A Helical Minibinder Against a Chloroflexota Antitoxin

The starting design was a 92-residue minibinder with four helices, and it had no well-defined resting place on its target, an antitoxin from Chloroflexota. All structures here were computed, not measured, and each change in binding reflects how a structure prediction model rated that variant's interface.

Target sequence, possibly one domain of the protein: MRSVRQTQSLKLPAKLFEQMPRGIRAQREIITLGLQQWRVRKSLEKYRRGECTLAFAAQDAGITLREIIPLAYAYGLEPAVELPEHDLTPDEAARL

Starting binder sequence: SKAEVEELKKNLYKSIRYLRKQPDKGDEEARKKIAEALEKIIEIAEDNKDKKEKGILWGQIKEEVKKIKDEEIRLEATELKYQLVRYIKALR

Computed backbone of the complex, before any changes:
Amino acid sequence: MRSVRQTQSLKLPAKLFEQMPRGIRAQREIITLGLQQWRVRKSLEKYRRGECTLAFAAQDAGITLREIIPLAYAYGLEPAVELPEHDLTPDEAARL
Amino acid sequence: SKAEVEELKKNLYKSIRYLRKQPDKGDEEARKKIAEALEKIIEIAEDNKDKKEKGILWGQIKEEVKKIKDEEIRLEATELKYQLVRYIKALR
């Protein structure tokens, strides 16, 4: 049992409201799926900027690495393992 | 900026920790050696010391990655190399 109950109301544009299913359980499911997708998008943006690895982005989004790989491709990103130009020689690494 | 460099460093160490903590699939020693080498390269780069040692450690990381059979863990280790390069460039 939660110690404090709080609920919030969301105002939706008419077109979006018309598309919402009836029933609170279905509405909660839609919001939950949307939040998960939003988190995936935010984590992949961090990955795109080079701020984390793809595995960390998956953890950040609450999904597995296996799940985020096809999503990265769907967002137009390429996992680093398929970009070998960044695999430096020892001489190049020494010059870092 | 200074804040951006500190954030890159924090994210890099989080990723190194994540690599260390993966379930052992016969690769725990390799993952440990990779993490240690990455950490040493960070220290050398921050101190602007011995450039040859960074190359040697980089080579050691490449050899240890070959010992990891799990594709997802190999991807993590490879991406850590990219994240390290980005951090070092940001130090400059």
């Amino acid at each position: 049992m939660r110690s404090v109950r709080q609920t919030q109301s969301l105002k939706l544009p008419a077109k979006l409201f018309e598309q919402m299913p009836r029933g609170i359980r279905a509405q909660r499911e839609i919001i939950t799926l949307g939040l998960q997708q939003w988190r995936v998008r935010k984590s992949l943006e961090k990955y795109r900027r080079g701020e984390c690895t793809l595995a960390f982005a998956a953890q950040d989004a609450g999904i597995t690495l296996r799940e985020i790989i096809p999503l990265a491709y769907a967002y137009g990103l390429e996992p680093a393992v398929e970009l070998p130009e960044h695999d430096l020689t020892p001489d190049e690494a020494a010059r870092l | 900026s200074k804040a951006e460099v500190e954030e890159l460093k924090k994210n890099l160490y989080k990723s190194i920790r994540y690599l260390r903590k993966q379930p052992d699939k016969g690769d725990e020693e390799a993952r440990k050696k990779i993490a240690e080498a990455l950490e040493k390269i960070i220290e050398i780069a921050e101190d602007n010391k011995d450039k040859k040692e960074k190359g040697i450690l980089w080579g050691q990381i490449k050899e240890e990655v070959k010992k990891i059979k799990d594709e997802e863990i190999r991807l993590e280790a490879t991406e850590l190399k990219y994240q390290l390069v980005r951090y070092i460039k940001a130090l400059r």

The first candidate carried Tyr18Trp/Glu72Asn/Leu80Glu, with one edit in the binder's first helix and two in its fourth. With the binder unplaced, none of the old residues had known partners. Computed binding went down, and the edits were dropped. The position stayed uncertain, so no contact could explain the loss.

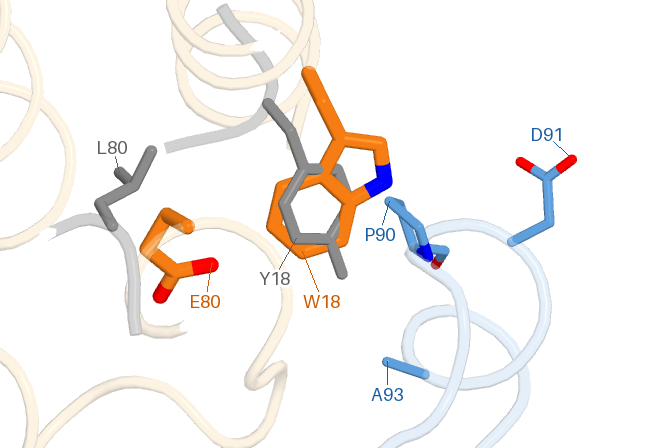
Tyr18Trp/Leu80Glu with target Pro90, Asp91 and Ala93, the old binder overlaid on the new pose; old side chains are gray, new ones orange and target residues blue. These views use one predicted model apiece and draw its polar contacts as dashes; the text counts only contacts that most of the models share.

Asn11Ser/Glu76Phe/Val85Lys shortened a polar side chain in the first helix, while the fourth exchanged an acid for an aromatic ring and a hydrophobic residue for a base. The modelled interaction got weaker, again without a reliable pose to show why.

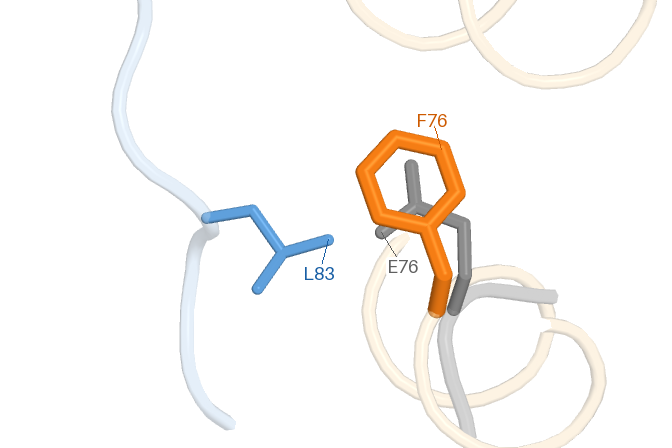
Glu76Phe with target Leu83, the old binder overlaid on the new pose.

In the third helix, Gly55Tyr/Lys62Met put a ring where there had been no side chain and removed a positive charge. This lowered computed binding, and the binder remained unplaced.

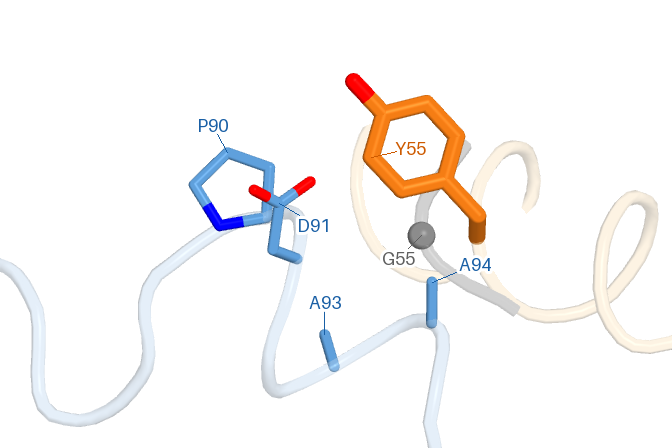
Gly55Tyr with target Pro90, Asp91, Ala93 and Ala94.

Lys52Met/Glu76Ser/Arg86Val neutralized three charged residues in the third and fourth helices. The result was a weaker modelled interaction, with no dependable geometry to interpret.

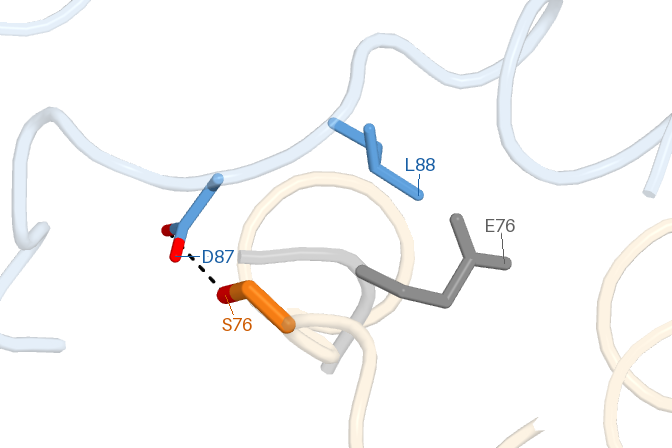
Glu76Ser with target Asp87 and Leu88, the old binder overlaid on the new pose.

Leu8Arg/Glu76Asp added a charge to the first helix and shortened the acid in the fourth. Computed binding fell, and no clear pose emerged. Every replacement of binder Glu76 had now come in a losing candidate, though always alongside other edits.

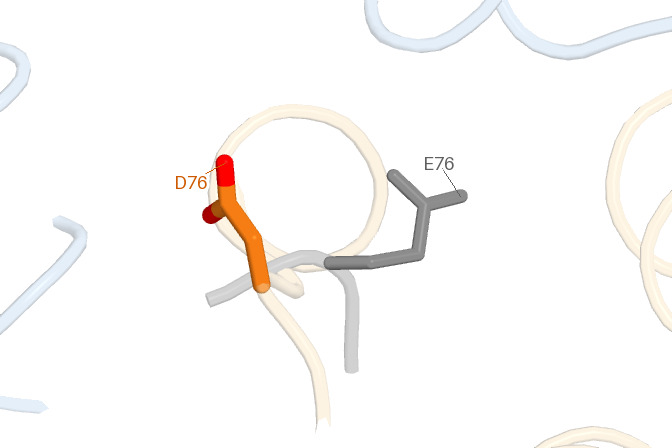
Glu76Asp, the old binder overlaid on the new pose, with no target residue near enough to draw.

Lys51Arg/Tyr82Phe/Arg86Met exchanged one base for another in the third helix and removed a hydroxyl and a charge from the fourth. The modelled interaction was essentially unchanged and the placement still unresolved. The starting sequence remained the best design so far.

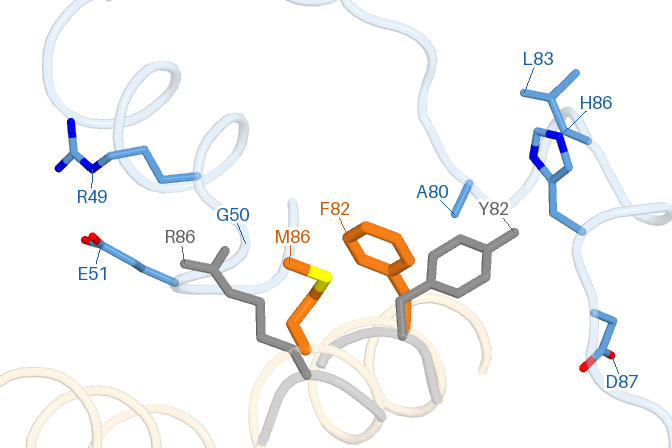
Tyr82Phe/Arg86Met with target Arg49, Gly50, Glu51, Ala80, Leu83, His86 and Asp87.

Lys51Arg/Ile56Arg/Trp58Tyr altered three third-helix residues, none with an established partner. Computed binding went up, and this candidate became the best design so far. The binder now had a defined pose, in which its Tyr58 hydrogen-bonded to target Asp87 and lay against target Leu88 and Ala93. The new Arg51 only grazed target Ala94 and Arg95, and Arg56 made no lasting contact. Tyrosine was the likeliest contributor, since its ring can cover nonpolar side chains while its hydroxyl reaches a carboxylate, but its effect was not isolated.

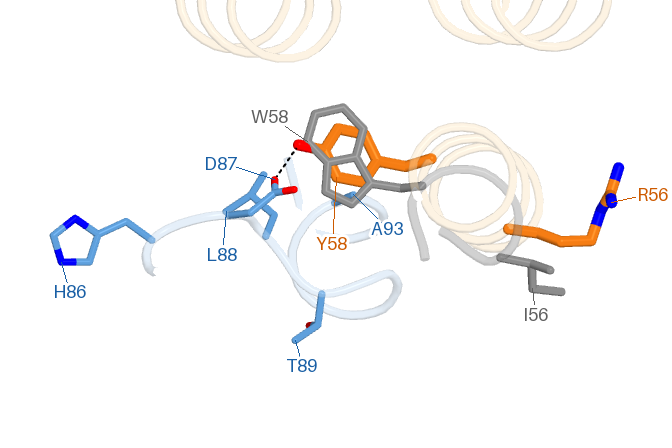
Trp58Tyr/Ile56Arg with target His86, Asp87, Leu88, Thr89 and Ala93.

Lys62Tyr/Leu75Arg/Glu76Met came next. Binder Lys62 had rested against target Asp87 and hydrogen-bonded to the backbone of target Leu88. Glu76 had hydrogen-bonded to target Thr53 and touched Ala55 beside it, while Leu75 had no steady partner. The modelled interaction weakened, and the pose became uncertain. Methionine is a poor substitute for a hydrogen-bonding carboxylate, and tyrosine lacks lysine's flexible, charged tip, so either edit could have removed an anchor.

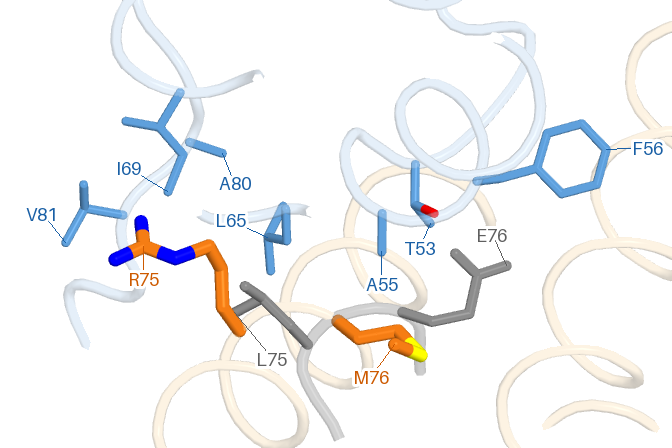
Leu75Arg/Glu76Met with target Thr53, Ala55, Phe56, Leu65, Ile69, Ala80 and Val81.

Tyr58Arg/Leu80Met replaced the tyrosine lying on target Asp87, Leu88 and Ala93, together with a leucine that only brushed target Thr53. Computed binding dropped sharply, and the binder could no longer be placed. Arginine might pair with an aspartate, but it would cover the nonpolar neighbors poorly. Loss of the ring seemed a likelier cause than the conservative edit at binder position 80.

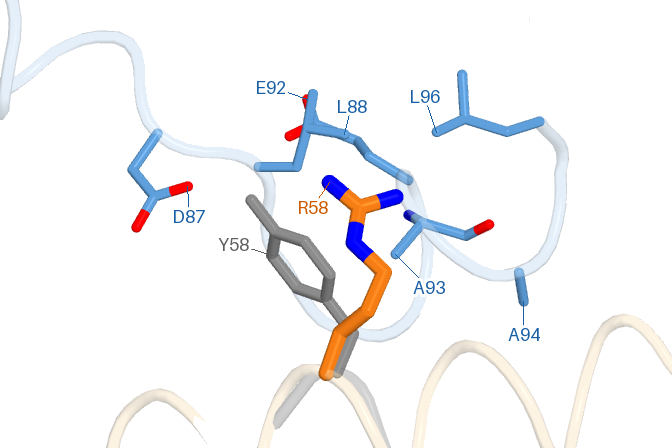
Tyr58Arg with target Asp87, Leu88, Ala93 and Leu96, the variant overlaid on the earlier pose.

Lys62Glu/Arg92Thr reversed the charge beside target Asp87 and Leu88 and shortened the binder's last residue, which had leaned on target Leu96. The modelled interaction became weaker and the placement unreliable. A glutamate would be expected to repel the aspartate and could not donate a hydrogen bond to the backbone, though the shorter threonine may also have cost some packing.

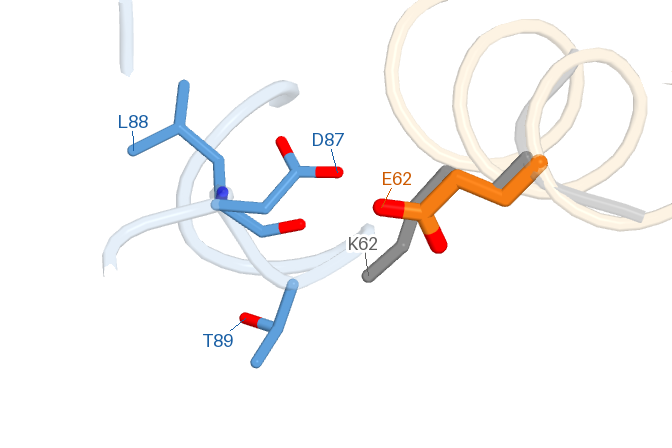
Lys62Glu with target Asp87, Leu88 and Thr89, the variant overlaid on the earlier pose.

Tyr18Ile/Tyr82Thr removed two aromatic rings. Binder Tyr18 had touched target Gln59, and Tyr82 had lain against target Ala80 and Asp87. Computed binding rose by a large margin, and both edits were kept. The new Ile18 packed against target Phe56 as well as Gln59, whereas Thr82 had no steady partner. Binder Lys14 gained a salt bridge to target Asp60, and binder Leu8 and Gln83 reached target Glu51, although binder Glu76 lost its hydrogen bond to target Thr53. These scattered changes suggested that shedding bulk, at either position or both, had let the helices settle differently.

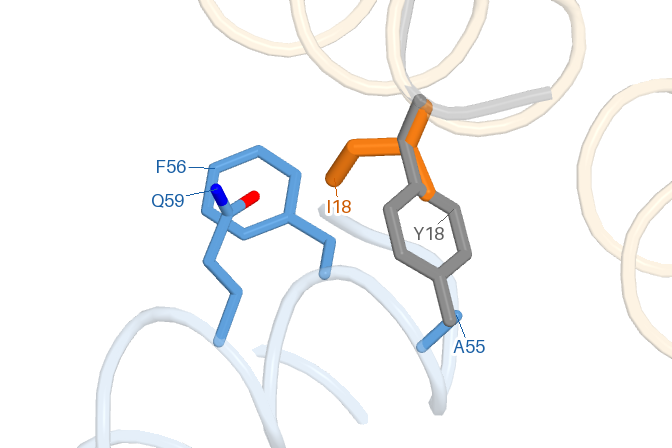
Tyr18Ile with target Ala55, Phe56 and Gln59, the old binder overlaid on the new pose.

Val5Ala/Glu43Lys changed residues in the first and second helices that had no regular contact with the target. Computed binding went down. Neither replacement reached the target, but binder Gln83 lost its packing on target Glu51, while binder Asn11, Glu72 and Glu76 gained contacts. These shifts did not account for the decline.

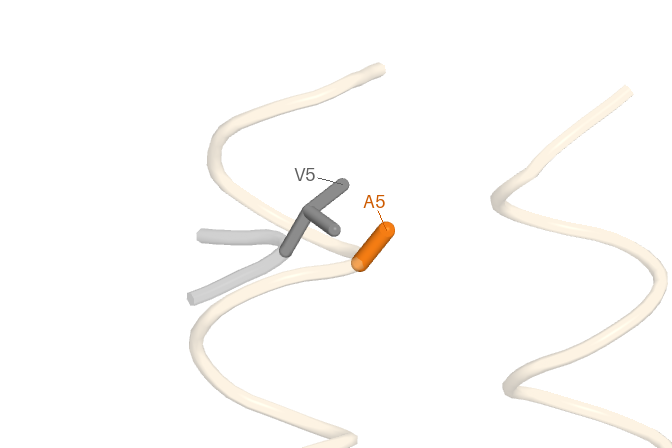
Val5Ala, with no target residue near enough to draw.

In Asn11Leu/Lys14Val/Gly55Tyr, the first two old residues had packed on target Phe56, with Lys14 also paired to target Asp60. Binder Gly55 had lightly touched target Pro90, Ala93 and Ala94. The modelled interaction got much weaker, and the pose was lost. A tyrosine may not have fitted where glycine came so close to the target, which would agree with the earlier loss involving Gly55Tyr. Removing two polar groups from the first helix could also have contributed.

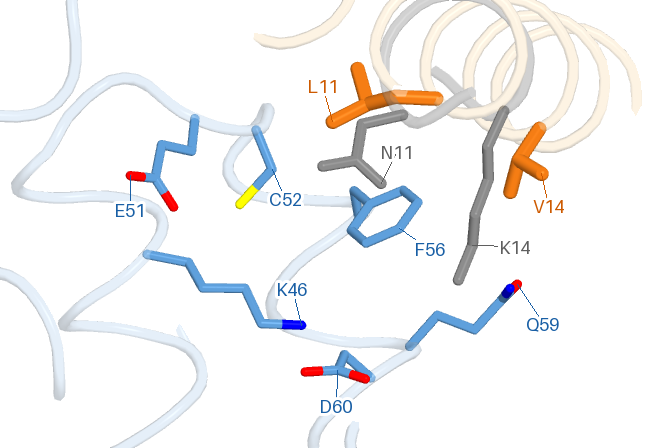
Asn11Leu/Lys14Val with target Glu51, Cys52, Phe56, Gln59 and Asp60.

Leu8Asn/Val65Gln/Lys89Trp replaced a leucine resting on target Glu51, a valine with no steady partner, and a lysine skimming target Leu96. A steep fall in computed binding followed, leaving no trustworthy pose. Such sparse contacts hardly explained it. Polar replacements may have disturbed the binder's own packing, or the tryptophan may have crowded the target's tail.

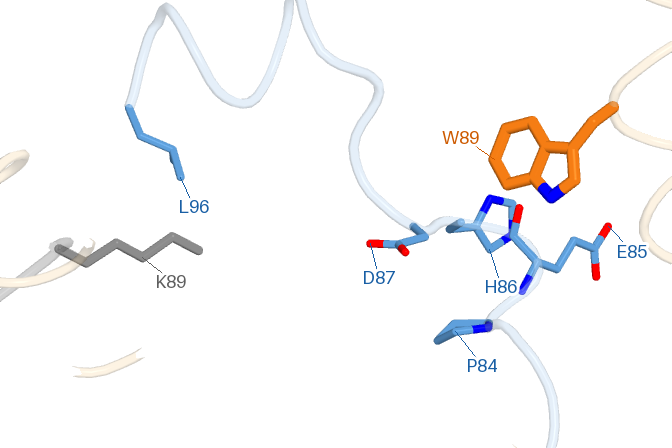
Lys89Trp with target Pro84, Glu85, His86, Asp87 and Leu96, the variant overlaid on the earlier pose.

Lys14Glu/Leu75Ile/Thr78Ala reversed the charge of the lysine that lay on target Phe56 and paired with Asp60. In the fourth helix, Leu75 had by now come to rest on target Pro79 and Ala80, and Thr78 grazed target Glu82. The modelled interaction became far stronger, making this the best design so far. Binder Glu14 still packed on target Phe56 and now hydrogen-bonded to Gln59, so the salt bridge had been dispensable. Ile75 met target Ile69, and Ala78 fitted against target Ala80 and Val81. Binder Asn11 and Ser15 gained hydrogen bonds to the backbone of target Glu51 and to Thr53, respectively, while binder Glu79 and Gln83 lost backbone bonds. A closer nonpolar fit along the fourth helix was plausible, but no single edit could be credited.

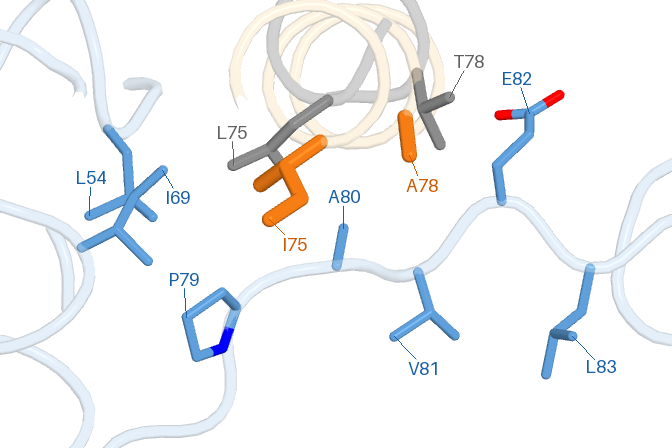
Leu75Ile/Thr78Ala with target Leu54, Ile69, Pro79, Ala80, Val81 and Glu82.

Glu72Leu/Ala78Gly/Val85Ile lay entirely in the fourth helix. Binder Glu72 had formed a salt bridge with target Arg66 and packed on target Leu65 and Ile69. Ala78 had touched target Ala80 and Val81, and Val85 had touched target Leu96. Computed binding went down a long way, and the placement became uncertain. Leucine could not keep the salt bridge, and glycine both removed a packing methyl and tends to loosen helices. Either might have mattered more than the slight enlargement of the valine.

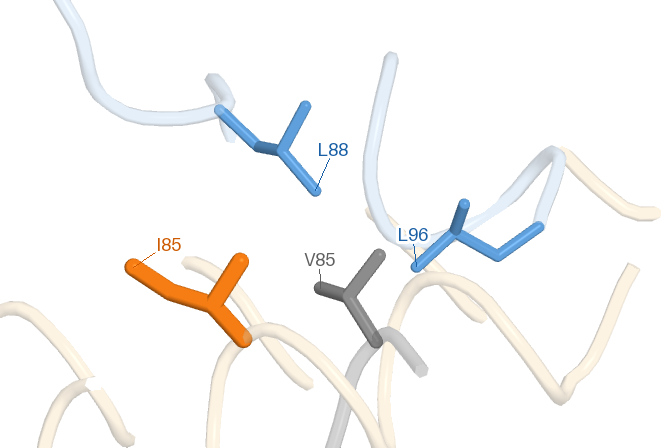
Val85Ile with target Leu88 and Leu96, the variant overlaid on the earlier pose.

The best design overall therefore carried Lys14Glu/Tyr18Ile/Lys51Arg/Ile56Arg/Trp58Tyr/Leu75Ile/Thr78Ala/Tyr82Thr. It had a confidently predicted interface and far stronger computed binding than the start.

Final binder sequence: SKAEVEELKKNLYESIRILRKQPDKGDEEARKKIAEALEKIIEIAEDNKDRKEKGRLYGQIKEEVKKIKDEEIRIEAAELKTQLVRYIKALR

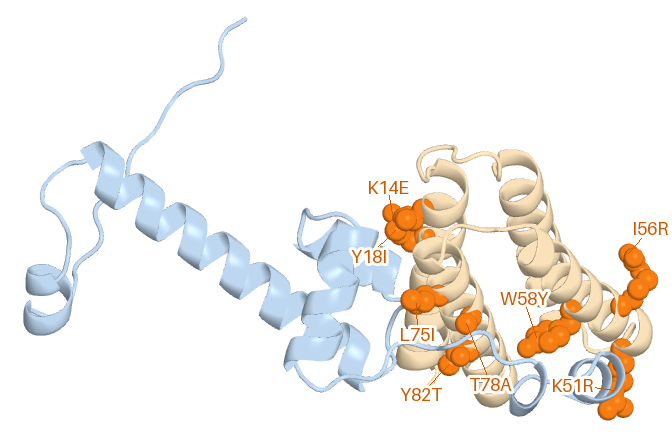
The final complex, with the target pale blue, the binder pale orange and side chains that differ from the start as orange spheres.

The predictions favored a binder that met this target with three helices. On the first, they favored a compact hydrophobic residue at position 18 against target Ala55, Phe56 and Gln59, with polar residues at 11, 14 and 15 bonding to the target's Glu51 backbone, Gln59 and Thr53. On the third, they favored tyrosine at 58 and lysine at 62, combining packing with hydrogen bonds at target Asp87 and Leu88.

Along the fourth helix, the favored pattern mixed acids with modest nonpolar side chains. Binder Glu72 paired with target Arg66, Glu76 bonded to target Thr53, and Glu79 to target Tyr47, while Lys81 formed salt bridges with target Glu82 and Asp87. Binder Ile75 covered target Ile69, Ala78 met target Ala80 and Val81, and Val85 and Ile88 lay against target Leu96.

The predictions argued against large rings at binder positions 18 and 55, arginine at 58, an acid at 62, glycine at 78, and removal of the glutamates at 72 and 76. Because every candidate combined edits, these preferences were inferences, best supported where a contact and an outcome pointed the same way.